Target, coenzyme PQQ synthesis protein D (PqqD) from Actinoalloteichus: MSAPETPAPSTSVALAKGVSSTPVVDGLTLLDERSGMIYHLNHTGFLALTALLDGGTEAATAALCARYATTAQDARDDVVHLLATLEARRLVIRA

Starting antibody Fv: VH: QVQLVQSGAEVRKPGASTKVSCKASGYTFTEYAMHWVRQAPGQGLEWMGIIIPYIDITTYAQKLQGRVTMTRDTSTSTVYMELSSLRSEDTAVYYCARGIDPYVYSPDDIDYWGQGTLVTVSS VL: QSVLTQPSSVSGTPGQRVTISCSGSSSNIGDFEVNWYQQLPGTAPKLLIYGNNNRPSGVPDRFSGSKSGTSASLAISGLQSEDEADYYCAAADSSGSQVVFGGGTKLTVL

Structure prediction before any mutation:
Amino acid sequence: MSAPETPAPSTSVALAKGVSSTPVVDGLTLLDERSGMIYHLNHTGFLALTALLDGGTEAATAALCARYATTAQDARDDVVHLLATLEARRLVIRA
Amino acid sequence: QVQLVQSGAEVRKPGASTKVSCKASGYTFTEYAMHWVRQAPGQGLEWMGIIIPYIDITTYAQKLQGRVTMTRDTSTSTVYMELSSLRSEDTAVYYCARGIDPYVYSPDDIDYWGQGTLVTVSS
Amino acid sequence: QSVLTQPSSVSGTPGQRVTISCSGSSSNIGDFEVNWYQQLPGTAPKLLIYGNNNRPSGVPDRFSGSKSGTSASLAISGLQSEDEADYYCAAADSSGSQVVFGGGTKLTVL
Repeated sequence: MSAPETPAPSTSVALAKGVSSTPVVDGLTLLDERSGMIYHLNHTGFLALTALLDGGTEAATAALCARYATTAQDARDDVVHLLATLEARRLVIRA
Repeated sequence: QVQLVQSGAEVRKPGASTKVSCKASGYTFTEYAMHWVRQAPGQGLEWMGIIIPYIDITTYAQKLQGRVTMTRDTSTSTVYMELSSLRSEDTAVYYCARGIDPYVYSPDDIDYWGQGTLVTVSS
Repeated sequence: QSVLTQPSSVSGTPGQRVTISCSGSSSNIGDFEVNWYQQLPGTAPKLLIYGNNNRPSGVPDRFSGSKSGTSASLAISGLQSEDEADYYCAAADSSGSQVVFGGGTKLTVL
């Protein structure tokens, strides 16, 4: 017997308007042109954000699991935390 | 267990420089930013700057720009803060403190503090 | 003086609830998350609240934080004598790409 399947909401993620990104040797720099604040993502955060922008939380979780010795649950928790942090700073939006 | 162990107390004359060290252990040194915060006697906390050890990028408090330099040595998991052209108002306890988020380095994310280093500037 | 404004002192009796306010502007608390630090006499500060209202492991649930507009508040319920300390709010400030602290609030437990 199966419960009704609730489709996951769309989790497309995009950089917010006025936020630009610049890859650097070992990570990513985000500039918020609205405030002038500069943020840095390390290599792990860069990988996760890149995958978030491409395919949402599931893609980012998979990318972390493929690159690091981590469980899917821990990777998903990290991705959710990263996304919440970026949203709180208004650096990304859900599309 | 995260530990930040700082160098010992110093006495300096006005116009000299001081260089305080902060050795990190119990975590992957390059994954977290390091802040420096100072506290003059009987006063509140004053942020001095942040260093990102992974890529050796620094941002300094505008008040201190030109007098402060933060560096790191990844082989010893140590950050350094050097303050030059010392004045009596630079007398303070100097703290290193680790950033909270391992992925996004933000100026407002400060956790785990070193024990502090008293620097006294007196003529 | 300090960019974030806190009362210089607050007091309470054991078991009561006290609040400590932190007033800022759109360039700091308005746009950015607020952290709170506890500094016991003669010790380094300790993170008490991060991200406006989150407690790190080991911080009792009688400490809580909130933010509204350009102001933040730390609440301490079930006040205990060991809560006697200085408390600082902190936030990023985009007007100078810096971290700003409140001036600190001395909590006295009567």

The site spanned PqqD's strand residues Gly36 to Leu41, nearby loops, and helical residues including Thr44 and several between Asp78 and Arg89. CDR-H3 lay along the strand, pairing its backbone with His40 and Asn42, flanked by CDR-H2 and the light chain. Antibody residues are prefixed H: (heavy) or L: (light) and numbered sequentially along each chain; unprefixed residues are PqqD's.

All structures and binding outcomes were computed, and none was measured. Each mutant was built on and compared with the template, the best design so far, which changed only when a mutant surpassed it.

## Mutant 1

H:Tyr54 to Phe, H:Tyr105 to Gln and L:Ser97 to Lys were together disfavored by the calculation. The tyrosines had packed against Asp26 and against His40 and Asn42, respectively, while the serine grazed Gly36 and Met37. The mutant could not be placed reliably, so its contacts offered no explanation.

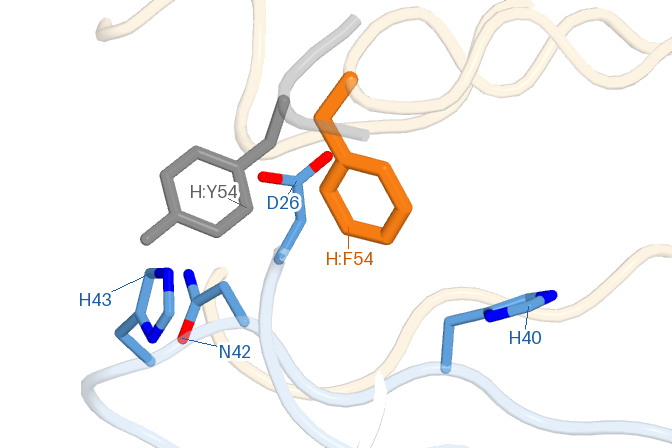
H:Tyr54 to Phe near Asp26 and His40, with the old side chain gray, the new one orange and target residues blue. These views use one predicted model apiece and draw its polar contacts as dashes; a bond that most other predictions lack is treated as absent in the text.

## Mutant 2

With H:Tyr103 to Phe and L:Ser97 to Lys, predicted affinity decreased. H:Tyr103 had packed on Thr44, Gly45 and Asp78 and hydrogen-bonded to Asp78. Phenylalanine lacks the hydroxyl for that bond, a plausible cost, although the new binding mode was uncertain.

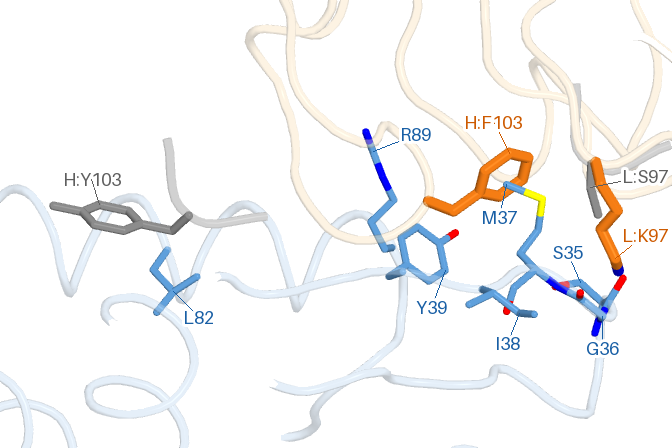
H:Tyr103 to Phe and L:Ser97 to Lys, overlaid on the template's pose, with Met37, Tyr39 and Leu82.

## Mutant 3

H:Ile52 to Leu with L:Gly30 to Arg gave a poorer predicted binder, with no dependable pose. The isoleucine had rested on His40. The glycine had brushed Arg90, so an arginine there may have introduced charge repulsion.

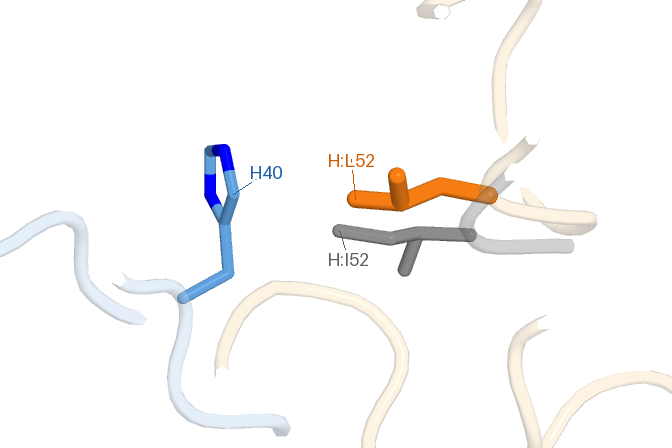
H:Ile52 to Leu near His40, overlaid on the template's pose.

## Mutant 4

H:Pro53 to Ile and H:Tyr105 to Gln were predicted to be advantageous, and both entered the template. Position 53 made no steady contact before or after. H:Gln105 gave up the tyrosine's packing on His40 and Asn42 but kept the backbone hydrogen bond with His40, suggesting that the ring was dispensable. The contacts did not explain the gain.

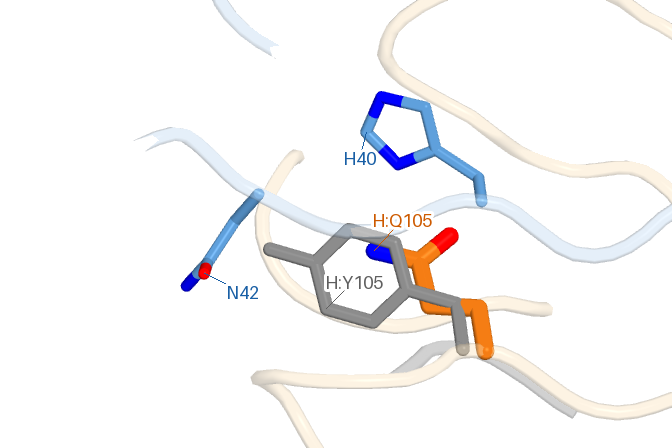
H:Tyr105 to Gln beside His40 and Asn42.

## Mutant 5

H:Glu31 to Asp, H:Tyr54 to Phe and H:Tyr103 to Phe were strongly disfavored by the calculation. H:Glu31 had no lasting contact, whereas each tyrosine had met an aspartate, Asp26 or Asp78. Removing hydroxyls beside carboxylates may have hurt, but no trustworthy complex emerged to confirm it.

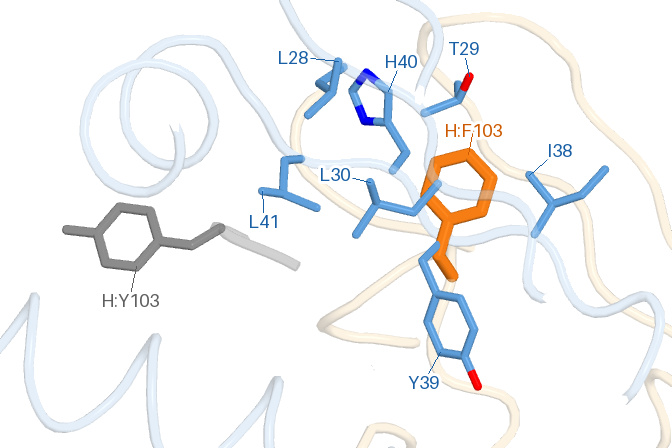
H:Tyr103 to Phe, overlaid on the template's pose, with Tyr39, His40 and Leu41.

## Mutant 6

Predicted affinity fell sharply with H:Tyr103 to Phe and H:Pro107 to Ile, and the pose became uncertain. Besides removing the hydroxyl that bonded to Asp78, the pair replaced a proline packed against Met37 and Tyr39, whose ring may also have braced CDR-H3.

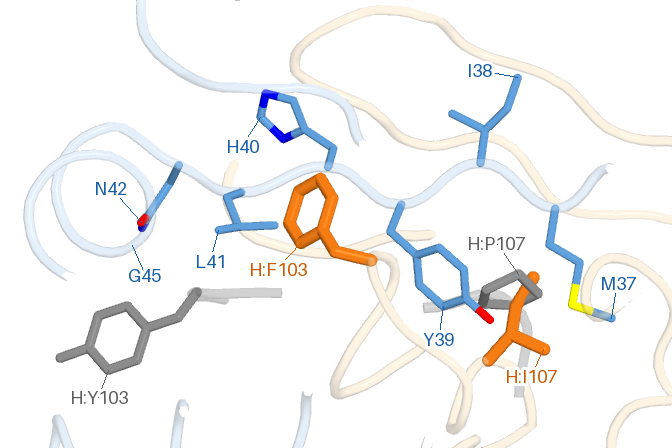
H:Tyr103 to Phe and H:Pro107 to Ile, overlaid on the template's pose, with Met37, Tyr39 and Asn42.

## Mutant 7

H:Ile57 to Ser and H:Asp101 to Asn were predicted to be very damaging. Only the aspartate had a steady contact, a hydrogen bond to His81. A neutral amide may partner that histidine less well than a carboxylate, though the mutant's placement was unresolved.

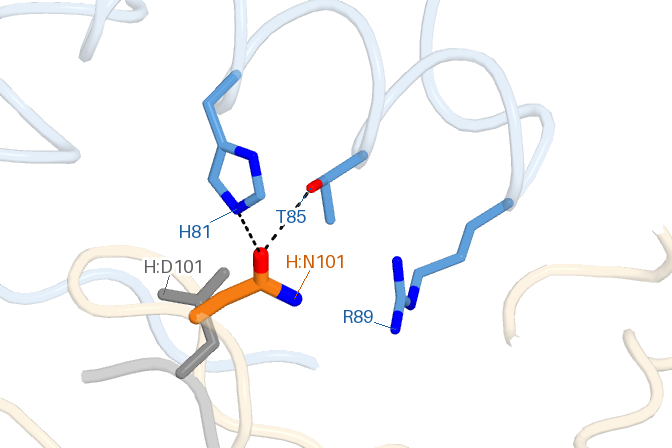
H:Asp101 to Asn near His81, Thr85 and Arg89.

## Mutant 8

Combining H:Tyr54 to Phe, H:Tyr103 to Phe and L:Ser97 to Lys produced a much poorer predicted binder, without a credible pose. Three hydroxyls disappeared: one from the ring on Asp26, one bonded to Asp78, and the serine's, which in this template bonded to the Ser35 backbone. Their costs could not be separated.

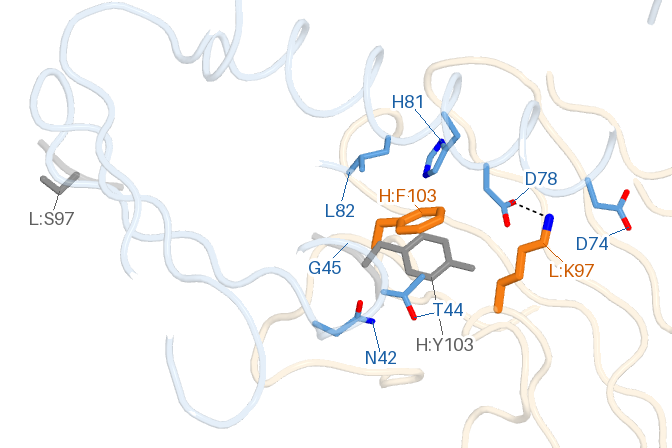
H:Tyr103 to Phe and L:Ser97 to Lys, with Asn42, Thr44 and Asp78.

## Mutant 9

The calculation heavily disfavored H:Asp101 to Asn with H:Asp108 to Glu and settled on no clear arrangement. The first mutation again neutralized the partner of His81. The second kept its charge but lengthened a side chain salt-bridged to Arg89, possibly upsetting that geometry.

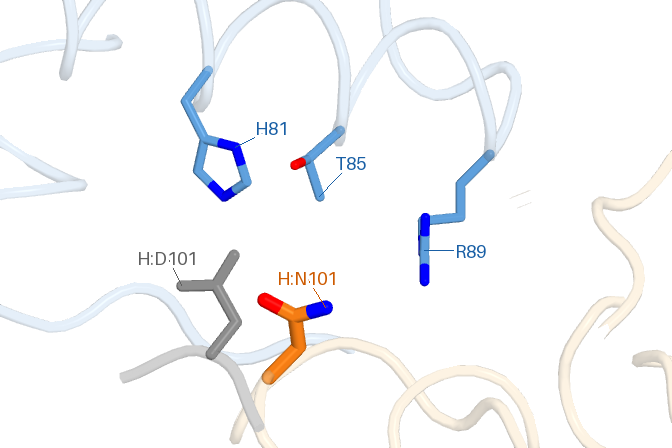
H:Asp101 to Asn near His81 and Thr85, overlaid on the template's pose.

## Mutant 10

H:Ile55 to Tyr, H:Pro102 to His and L:Ser94 to Thr greatly decreased predicted affinity. The isoleucine had packed on Val24 and His40, the proline had made a backbone hydrogen bond to Asn42, and the serine had touched Ser35. All three replacements were larger, so crowding was conceivable, but the modelled complex was too uncertain to tell.

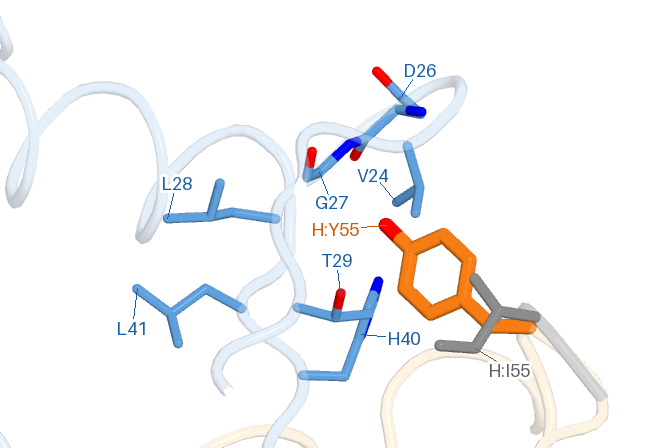
H:Ile55 to Tyr near Val24 and His40, overlaid on the template's pose.

## Mutant 11

H:Ile52 to Phe, L:Phe32 to Leu and L:Ala92 to Tyr were favored by the calculation, and this mutant became the template. H:Phe52 kept the packing on His40. L:Leu32 settled against Ser35 and Met37, where the phenylalanine had only skimmed Tyr39, and L:Tyr92 met Met37 with a larger side chain. Elsewhere, L:Glu33 gained packing on Arg89 and H:Ile55 lost Val24. Fuller enclosure of the hydrophobic methionine may have helped, though no mutation was tested alone.

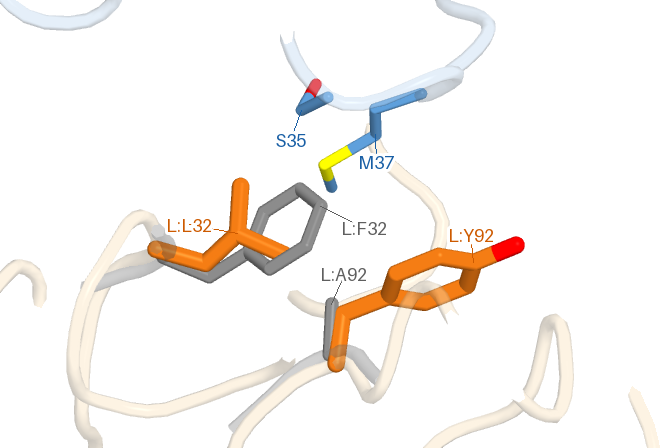
L:Phe32 to Leu and L:Ala92 to Tyr beside Ser35 and Met37, with the old binder overlaid on the new pose.

## Mutant 12

H:Phe52 to Asn with H:Tyr54 to Asp made a far poorer predicted binder. H:Asn52 scarcely reached His40. H:Tyr54 had packed on Asp26 and hydrogen-bonded to it, whereas the aspartate only grazed Asp26, Asn42 and His43. Lost packing and repulsion between neighboring acids were likely causes.

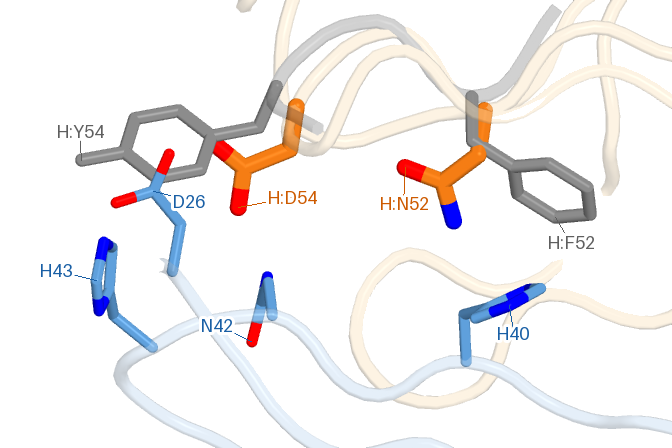
H:Phe52 to Asn and H:Tyr54 to Asp near Asp26, His40, Asn42 and His43.

## Mutant 13

Together, H:Phe52 to Lys, H:Asp101 to Glu and H:Tyr103 to His were predicted to be severely damaging, leaving no convincing pose. The mutations removed the ring on His40, lengthened the acid bonded to His81 and Thr85, and shortened the residue reaching Asp78. Any of these could have been responsible.

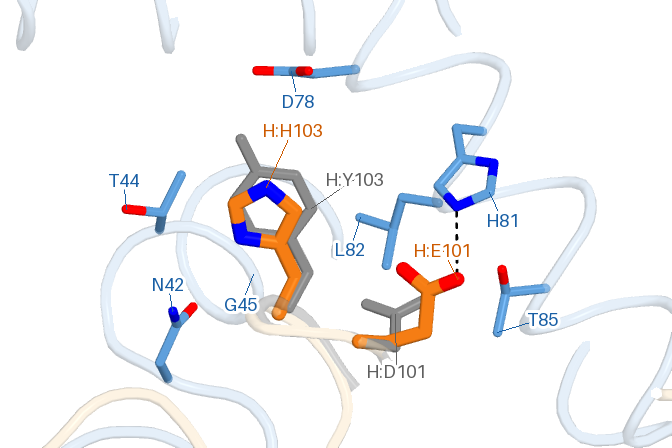
H:Asp101 to Glu and H:Tyr103 to His near Asn42, Asp78, His81 and Thr85.

## Mutant 14

After H:Ile55 to Asp and H:Pro107 to Asp, predicted affinity dropped steeply. Packing on His40 and Met37, respectively, dwindled to glancing contact, and H:Tyr103 lost its backbone hydrogen bond with Asn42. H:Tyr54 gained contacts with Asn42, His43 and the Asp26 backbone, evidently too little to compensate. Carboxylates appeared ill suited to these nonpolar packing roles.

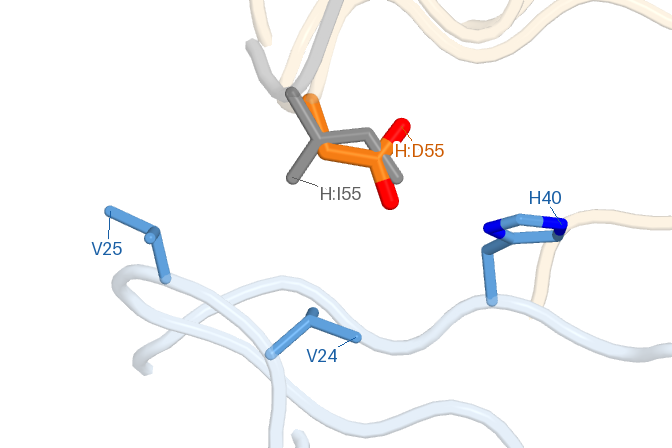
H:Ile55 to Asp near Val24, Val25 and His40.

## Mutant 15

H:Val104 to Trp and L:Tyr92 to Leu were strongly disfavored by the calculation. The valine had nestled among Tyr39, Leu41, Thr85 and Leu86, a pocket probably too small for tryptophan, and the tyrosine had covered Met37. Without a reliable structure, overfilling remained an inference.

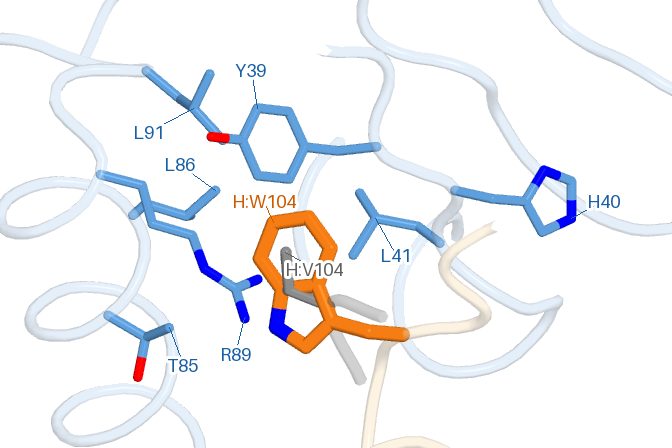
H:Val104 to Trp with Tyr39, Leu41, Thr85 and Leu86.

## Mutant 16

H:Ser106 to Ala with L:Ser97 to Lys increased predicted affinity, and both were kept. Alanine retained the packing on Tyr39 while losing the serine's hydrogen bond to Arg89. A methyl group may suit that aromatic surface, with nearby acids satisfying the arginine. Position 97 had no steady contact before or after, so the source of the gain was unclear.

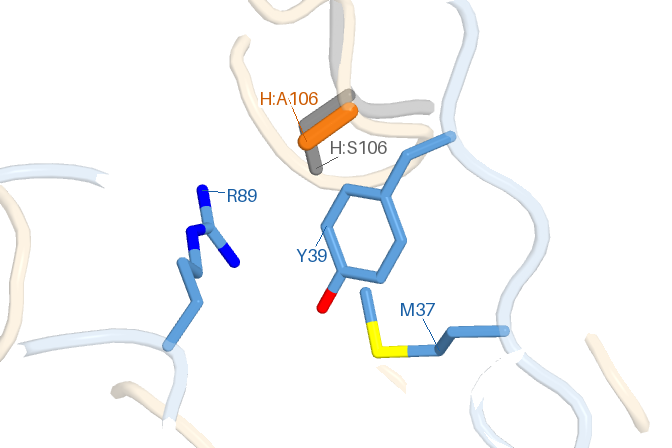
H:Ser106 to Ala near Met37, Tyr39 and Arg89.

## The final design and what PqqD favored

Mutant 16 was the best overall, a far better predicted binder than the start, with a confidently modelled interface. It carried H:Phe52, H:Ile53, H:Gln105, H:Ala106, L:Leu32, L:Tyr92 and L:Lys97. H:Gln105 and L:Lys97 had also appeared in rejected mutants, a reminder that a failed combination need not condemn each member.

Final sequences: VH: QVQLVQSGAEVRKPGASTKVSCKASGYTFTEYAMHWVRQAPGQGLEWMGIIFIYIDITTYAQKLQGRVTMTRDTSTSTVYMELSSLRSEDTAVYYCARGIDPYVQAPDDIDYWGQGTLVTVSS VL: QSVLTQPSSVSGTPGQRVTISCSGSSSNIGDLEVNWYQQLPGTAPKLLIYGNNNRPSGVPDRFSGSKSGTSASLAISGLQSEDEADYYCAAYDSSGKQVVFGGGTKLTVL

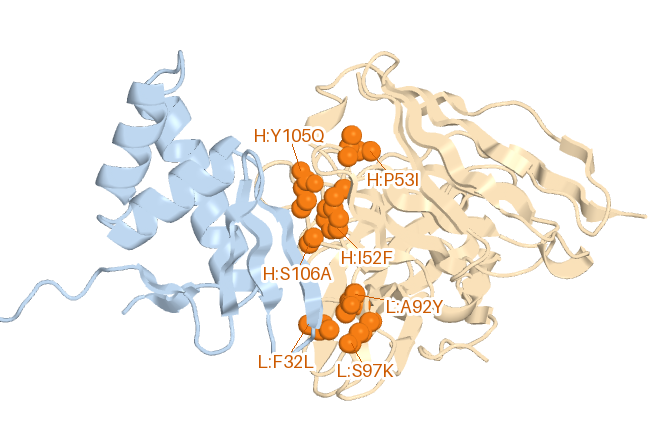
The final complex, with PqqD pale blue, the antibody pale orange and side chains differing from the start as orange spheres.

The predictions favored a CDR-H3 whose backbone at H:102, H:103 and H:105 bonded to Asn42 and His40, with compact H:Val104 in the hydrophobic pocket and small H:Ala106 against Tyr39. They favored nonpolar cover for His40 from H:Phe52 and H:Ile55, and for Met37 from H:Pro107, L:Leu32 and L:Tyr92. Acids belonged opposite basic residues: H:Asp101 at His81, and H:Asp108, H:Asp109 and L:Glu33 around Arg89.

Every mutant that replaced H:Tyr54, H:Asp101 or H:Tyr103 fared worse, even with conservative substitutes, although the final model no longer showed the tyrosines' hydrogen bonds to Asp26 and Asp78. Since mutations always came in groups, these preferences remained inferences. The predictions favored keeping those three residues and avoiding acids beside Asp26, charged or small polar replacements for the nonpolar packing residues, and a bulky ring at H:104.